The starting design is a nanobody that sits with all three CDR loops against a type II toxin-antitoxin system antitoxin of the MqsA family from Pseudomonas, possibly a single domain of that protein. All structures and binding outcomes described here are computed, and none has been measured.

Target sequence: MNKEMCHCCGAAGLHPFKDRSYDIGRGSLKRGLHGLAGFECPECGEIEFDAESALRYSKALDELVLDKQKAVGVYLKQVRSKLKITQKVAVEKISGGGHNAFSRYEKAEVTPAKSLVLIMYLLDKHPELIEDINKFSVDELVSGVKVCA

Starting nanobody sequence: QVQLVESGGGSVQAGGSLRLSCAASGYTFEYAVIGWFRQAPGKEREGVAALNDLLSKTYYADSVKGRFTVSLDNAKNTVYLQMNSLKPEDTALYYCAARGPSPGVKLSPSVMDYWGQGTQVTVSA

Modelled complex:
């Protein structure tokens, strides 16, 4: 493989590689890529893969992003199942939104807000809090709160 | 709209420590490459430290290796630069910069997509 100059900084003397490995992602989503080939710029450190390696890297990155979205959905379903509540009840008591919103979160069709994921995480750790959620009322919460005019 | 906002700069005596922060809004640092750069008066901007979150790898310029540590708090979408054993030579305007996922860990200013406004660090003898 021959490469004249770095496309980012213009330096000559790119270092070819043929059998480089990268681990991408974290935890259960971590995956390895092996046998990657390309060039590394000794000045700026930019990497340019050959065409085959670039496609493999790009595909792995896309899959990592999608798998994370799916993993969050799976987690939400596991917590809801542990709490023994339906998707309808989860929408009504926890997430709000349309009647199929929780189904869409679980299928990774829509990304849930961080606050929803946090609430479900707390319910996972402290399932007894579902009773407080069942009793929650904005009207009761604000009863006795004075708003200055 | 993407904003990177640095904070934590200031004046310190040689041997002291500072921690710089860079918070992003409108942009996620997850799986990104984030770098700290600095520019002293009359000098070119240089890379100081970088974190490649996709690969879980870090890079440090030789002049700061062992003294500076870069880290990322994904929950706060904030990257930090812990600077220990500071020297007068570390005096500069420090910038946070970011780009999307990449296999590279070393940094050139030319590859960065987004930049902060900078925070001044002054180290007195």
């Amino acid at each position: 493989m021959n490469k004249e100059m770095c496309h980012c900084c213009g330096a000559a003397g790119l270092h070819p590689f043929k059998d480089r490995s990268y681990d991408i992602g974290r935890g259960s989503l971590k995956r390895g890529l092996h046998g990657l080939a390309g060039f590394e710029c000794p000045e700026c450190g930019e990497i340019e893969f050959d065409a085959e390696s670039a496609l493999r890297y790009s595909k792995a990155l896309d899959e990592l992003v999608l798998d994370k979205q799916k993993a969050v959905g799976v987690y939400l379903k596991q917590v809801r199942s542990k709490l023994k509540i339906t998707q309808k009840v989860a929408v009504e008591k926890i997430s709000g939104g349309g009647h199929n919103a929780f189904s869409r979160y679980e299928k990774a069709e829509v990304t849930p807000a961080k606050s929803l994921v946090l609430i479900m995480y707390l319910l996972d750790k402290h399932p007894e809090l579902i009773e407080d959620i069942n009793k929650f009322s904005v009207d009761e919460l604000v009863s006795g709160v004075k708003v200055c005019a | 709209q993407v904003q990177l906002v640095e904070s934590g700069g200031g004046s310190v005596q040689a041997g002291g420590s500072l921690r710089l922060s860079c918070a992003a809004s409108g942009y996620t640092f997850e799986y990104a490459v984030i770098g700290w750069f600095r520019q002293a008066p009359g000098k070119e901007r240089e890379g100081v430290a970088a974190l490649n979150d996709l690969l879980s790898k870090t890079y440090y310029a030789d002049s700061v290796k062992g003294r500076f540590t870069v880290s990322l708090d994904n929950a706060k979408n904030t990257v930090y630069l812990q600077m220990n054993s500071l020297k007068p030579e570390d005096t500069a305007l420090y910038y946070c910069a970011a780009r999307g996922p990449s296999p590279g860990v070393k940094l050139s200013p030319s590859v960065m997509d987004y930049w902060g406004q900078g925070t001044q660090v002054t180290v007195s003898a």

Residues are numbered sequentially along each chain, not by an antibody scheme. In CDR1, Glu30 forms salt bridges with target Arg26 and Lys68, and Tyr31 rests on target Leu64. In CDR2, Asp53 also pairs with Arg26, Leu54 lies against target Ile24 and Tyr57, and Leu55 meets target Tyr22. In CDR3, Arg99 pairs with target Glu46, Pro101 contacts target Leu61, and Pro103 sits among target Tyr22, Ile47, Phe49 and Tyr57. This design is the first reference, and each mutant is made from and compared with the best design so far. Swaps always refer to the nanobody.

With Y31W+L54R+P103N, predicted binding is greatly reduced. The mutant has no reliable placement, so only the former contacts can be read. Arginine brings a charge to where Leu54 met target Ile24 and Tyr57, asparagine puts a polar amide in the hydrophobic site of Pro103, and tryptophan adds bulk beside target Leu64. Any of these could be responsible.

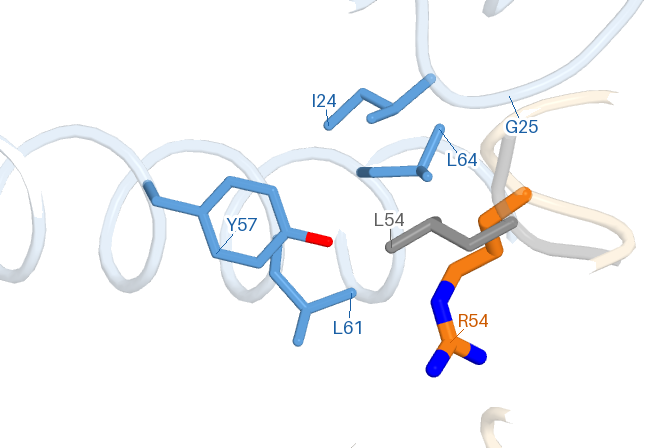
L54R, with the mutant overlaid on the reference pose near target Ile24, Tyr57 and Leu61; in the close-ups, old side chains are gray, new ones orange and target residues blue. Only one of the repeated predictions is pictured each time, with dashes for its possible hydrogen bonds; the text follows the consensus of the predictions, so the two can differ.

P103A improves predicted binding and becomes the reference. Ala103 keeps the same partners as the proline: target Tyr22, Ile47, Phe49 and Tyr57. The contacts therefore do not explain the gain, although a smaller nonpolar residue with a freer backbone may settle more easily into this cluster.

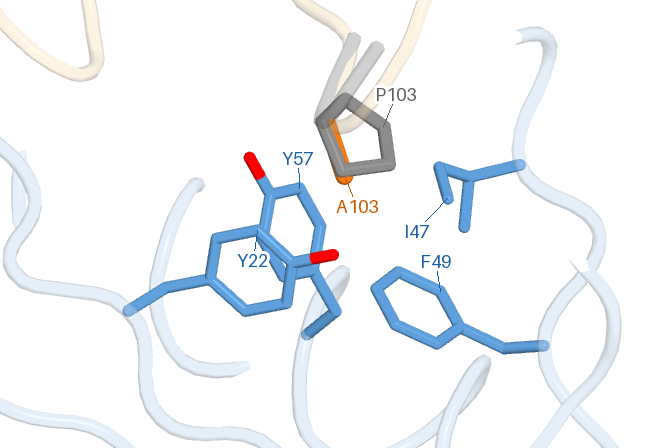
P103A among target Tyr22, Ile47, Phe49 and Tyr57.

Y31S+V105L+S108N sharply reduces predicted binding, and no trustworthy complex emerges. In the reference, Val105 only grazes target Gly45, and Ser108 is at the fringe of target Cys8 and Cys44. Tyr31 has the firmer contact, with target Leu64, so losing its ring is a plausible cause, though the combination cannot establish that.

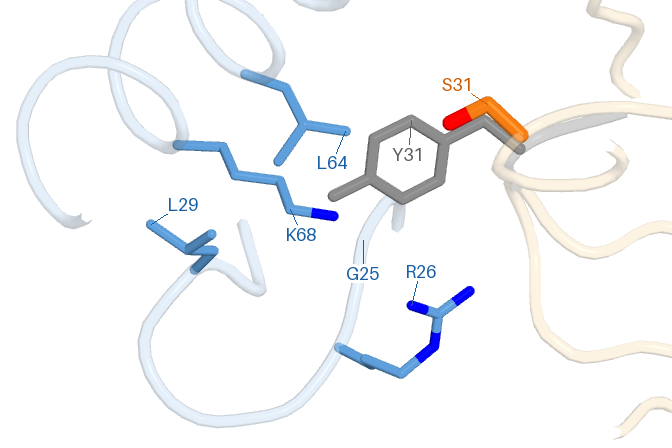
Y31S, overlaid on the reference pose near target Arg26, Leu64 and Lys68.

For Y31H alone, predicted binding is also much reduced. The model can no longer place the nanobody with confidence. Histidine retains an aromatic ring but is smaller and more polar than tyrosine, and probably covers the hydrophobic side chain of target Leu64 less well.

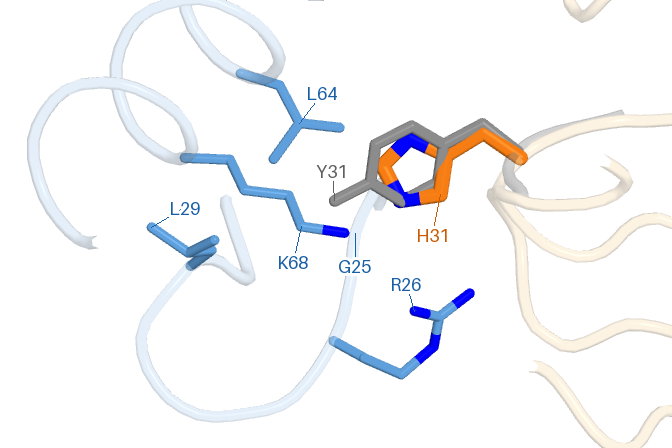
Y31H, overlaid on the reference pose beside target Gly25, Arg26 and Leu64.

L55G brings a large reduction in predicted binding and leaves the pose unresolved. Leu55 lies against the ring of target Tyr22, on a strand, and glycine has no side chain to offer that surface. The added backbone freedom may also loosen CDR2.

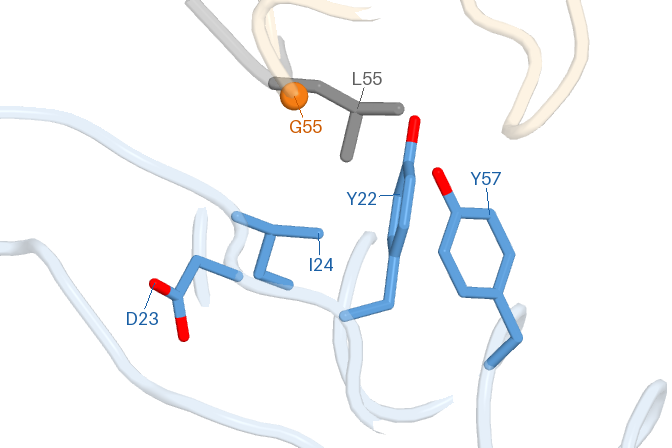
L55G next to target Tyr22, Ile24 and Tyr57.

Predicted binding is strongly reduced by R99H. Arg99 forms a salt bridge with target Glu46 in the reference, whereas the mutant has no dependable docking position. Histidine is shorter and mostly uncharged at neutral pH, so it is unlikely to maintain an ion pair on which this pose appears to rely.

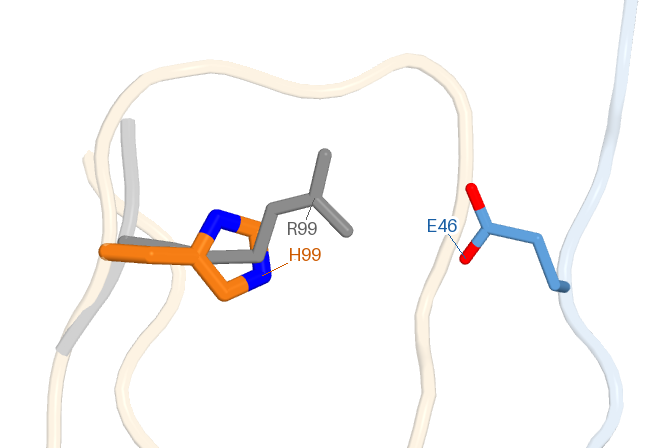
R99H and target Glu46.

L55F leaves predicted binding far below that of the reference. A phenyl ring could in principle stack on target Tyr22, yet no credible pose replaces the leucine contact. Taken with the glycine result, this suggests that position 55 needs a side chain of a particular size and shape, and that hydrophobicity alone is not enough.

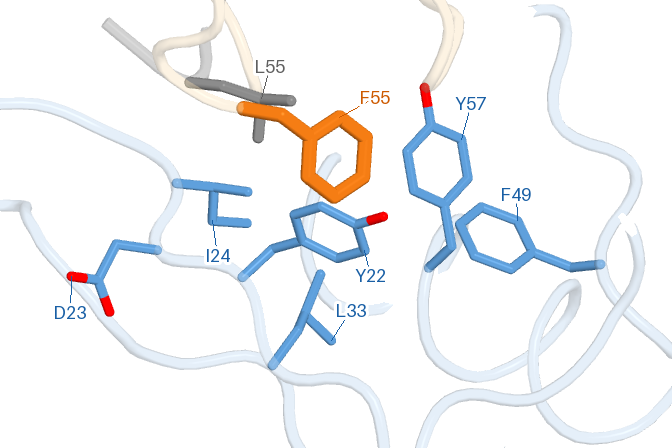
L55F near target Tyr22, Ile24, Phe49 and Tyr57.

With Y31D, predicted binding is heavily reduced and the placement is uncertain. Aspartate replaces the ring that covered target Leu64 with a short, charged group. Target Arg26 and Lys68 are nearby, but nanobody Glu30 already pairs with both, and the extra negative charge apparently does not make up for the lost packing.

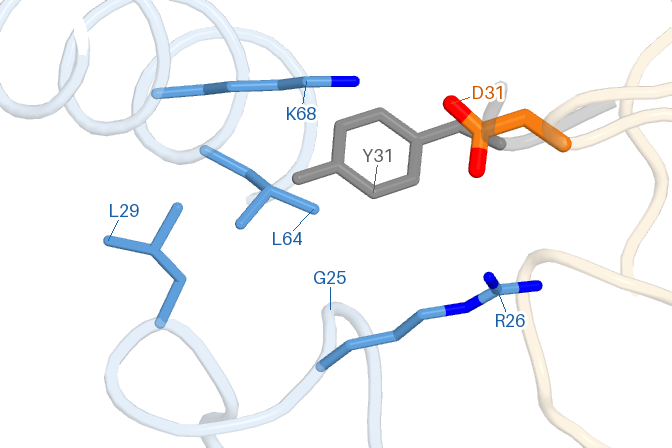
Y31D, overlaid on the reference pose near target Arg26, Leu64 and Lys68.

V105I reduces predicted binding, though less severely. Like valine, isoleucine makes only a glancing contact with target Gly45, so the extra carbon finds no new partner. The contacts give no clear reason for the decline.

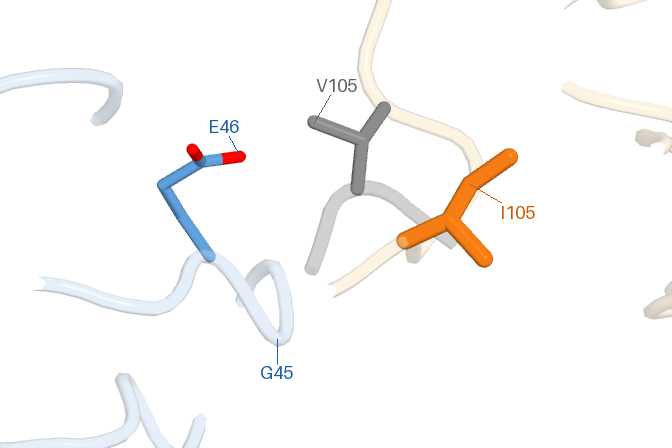
V105I beside target Gly45 and Glu46.

For S102L+A103P+L107V, predicted binding is improved, and this mutant becomes the reference. The nanobody shifts on the target. Ser102 had a backbone hydrogen bond to target Tyr57, while Leu102 has no persistent contact. Position 103, a proline again, moves from the cluster around target Tyr22 to the helix bearing Tyr57, Ser58 and Leu61. Val107 lies against target Glu46 and makes a backbone hydrogen bond with it, where Leu107 only brushed target Cys44.

The shift reaches unchanged residues too. Nanobody Val105 now sits on target Ile47, Phe49 and Tyr57, nanobody Tyr31 extends to target Gly25 and Leu61, and nanobody Asn52 gains a hydrogen bond to target Tyr57. Three contacts disappear: the salt bridge from Arg99 to target Glu46, the packing of Pro101 on target Leu61, and the backbone bond from Leu54 to target Gly25. The gain probably reflects this overall repacking and cannot be assigned to one swap.

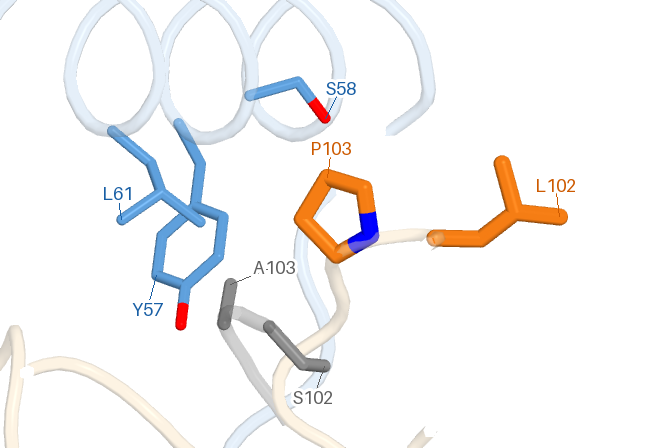
A103P and S102L near target Tyr57, Ser58 and Leu61, with the earlier nanobody overlaid on the mutant's pose.

D53R+Y59R+V105K greatly reduces predicted binding, with no well-defined complex. Each swap adds a positive charge. Arg53 would face its like charge on target Arg26, the former partner of Asp53, and Lys105 would enter the hydrophobic patch of target Ile47, Phe49 and Tyr57. Arg59 removes a ring that lay on target Gly45 and Glu46. The first two look especially unfavorable, but their effects are not separated.

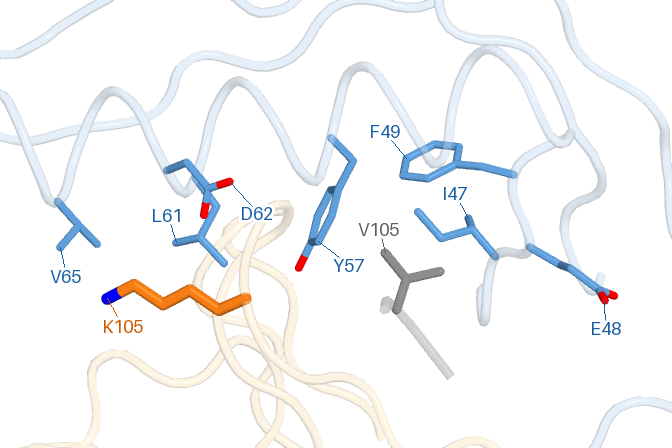
V105K, overlaid on the reference pose among target Ile47, Phe49 and Tyr57.

A steep reduction in predicted binding follows Y31D+K57S+S108G. The nanobody again cannot be positioned reliably. In the reference, its Tyr31 spans target Gly25, Leu61 and Leu64, and its Lys57 lies along target Tyr22 and Ile47, surfaces that aspartate and serine are probably too short and polar to cover. Ser108 is only marginally in contact with target His7 and Glu46.

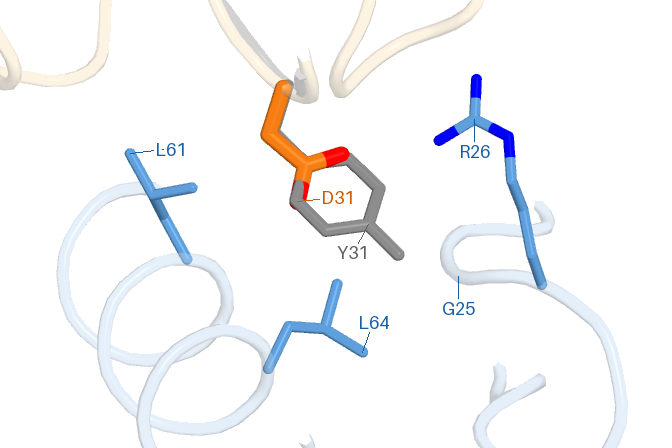
Y31D, overlaid on the reference pose near target Gly25, Leu61 and Leu64.

In D53N+L55I+S108N, predicted binding is much reduced despite the conservative chemistry, and the pose is in doubt. Asparagine keeps the shape of Asp53 but lacks the charge for a salt bridge with target Arg26. Isoleucine branches closer to the backbone than Leu55, which here fits against target Tyr22, Phe49 and Tyr57. Either change could matter, and a contribution from the peripheral position 108 is not excluded.

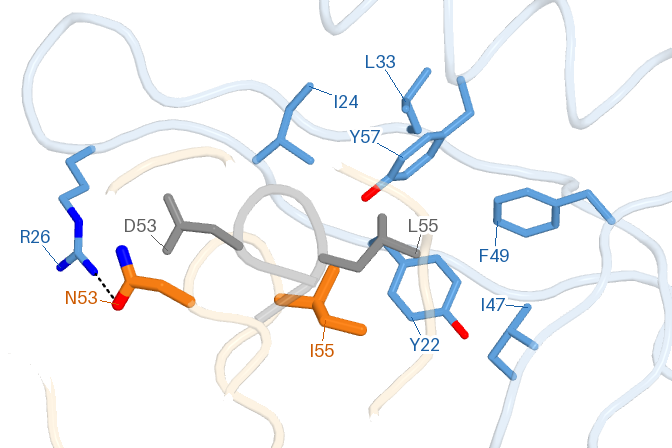
L55I and D53N with target Tyr22, Arg26, Phe49 and Tyr57.

Y31H+K57F+Y59G reduces predicted binding by a wide margin and yields no convincing pose. Histidine at 31 was already unfavorable by itself in the earlier arrangement. In addition, a rigid ring replaces the flexible Lys57 chain against target Tyr22 and Ile47, and glycine removes the Tyr59 ring from target Gly45 and Glu46. The individual costs remain unknown.

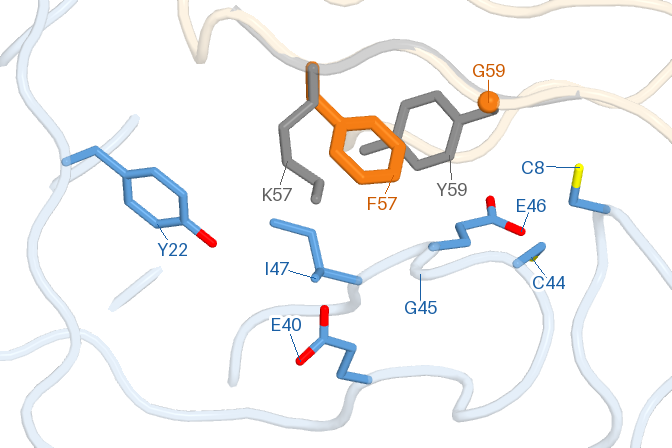
K57F and Y59G, overlaid on the reference pose near target Tyr22, Gly45, Glu46 and Ile47.

When Y31D is made alone on the current reference, predicted binding is again greatly reduced. No firm placement survives the loss of the ring that covered target Gly25, Leu61 and Leu64. Aspartate thus fares poorly from both poses, consistent with a need for broad, largely nonpolar contact at this position.

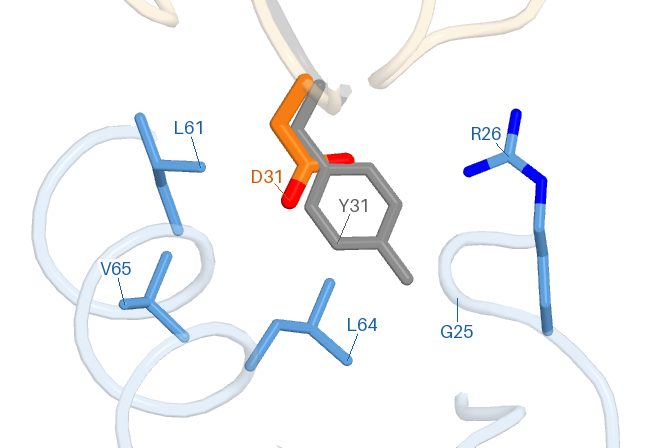
Y31D, overlaid on the reference pose beside target Gly25, Arg26, Leu61 and Leu64.

The best design overall is the S102L+A103P+L107V mutant. Because A103P reverses P103A, it differs from the start only by S102L+L107V. Its predicted binding is greatly improved over the starting design, and its modelled interface is moderately confident.

Final nanobody sequence: QVQLVESGGGSVQAGGSLRLSCAASGYTFEYAVIGWFRQAPGKEREGVAALNDLLSKTYYADSVKGRFTVSLDNAKNTVYLQMNSLKPEDTALYYCAARGPLPGVKVSPSVMDYWGQGTQVTVSA

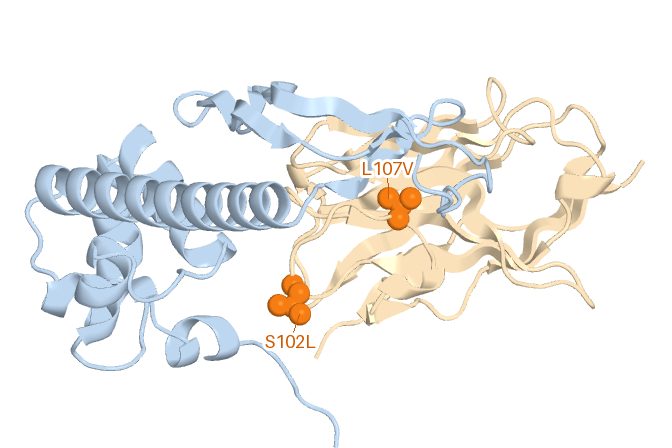
The whole final complex, with the target in pale blue, the nanobody in pale orange and the side chains that differ from the start as orange spheres.

The predictions favor a binder that covers the hydrophobic surface formed by target strand residues Tyr22, Ile24, Ile47 and Phe49 and helix residues Tyr57, Leu61 and Leu64. On the nanobody, single swaps give the clearest support to tyrosine at 31 and, from the earlier pose, leucine at 55. The final model fills the remaining surface with nonpolar Leu54, Pro103 and Val105 and the long chain of Lys57, while Tyr59 and Val107 lie on target Glu46.

Around this core, the models favor complementary polar groups: acidic Glu30 and Asp53 for target Arg26, with Glu30 also reaching Lys68, basic Lys106 for target Glu48, and Asn52 as a hydrogen-bond partner for target Tyr57. Arg99 appears important in the earlier pose, but its salt bridge is absent from the final one. The predictions argue against smaller, more polar residues at 31 and against removing or enlarging the side chain at 55. Less directly, since the evidence comes from combined swaps, they also disfavor putting charges into the hydrophobic patch or giving up the negative charge opposite target Arg26.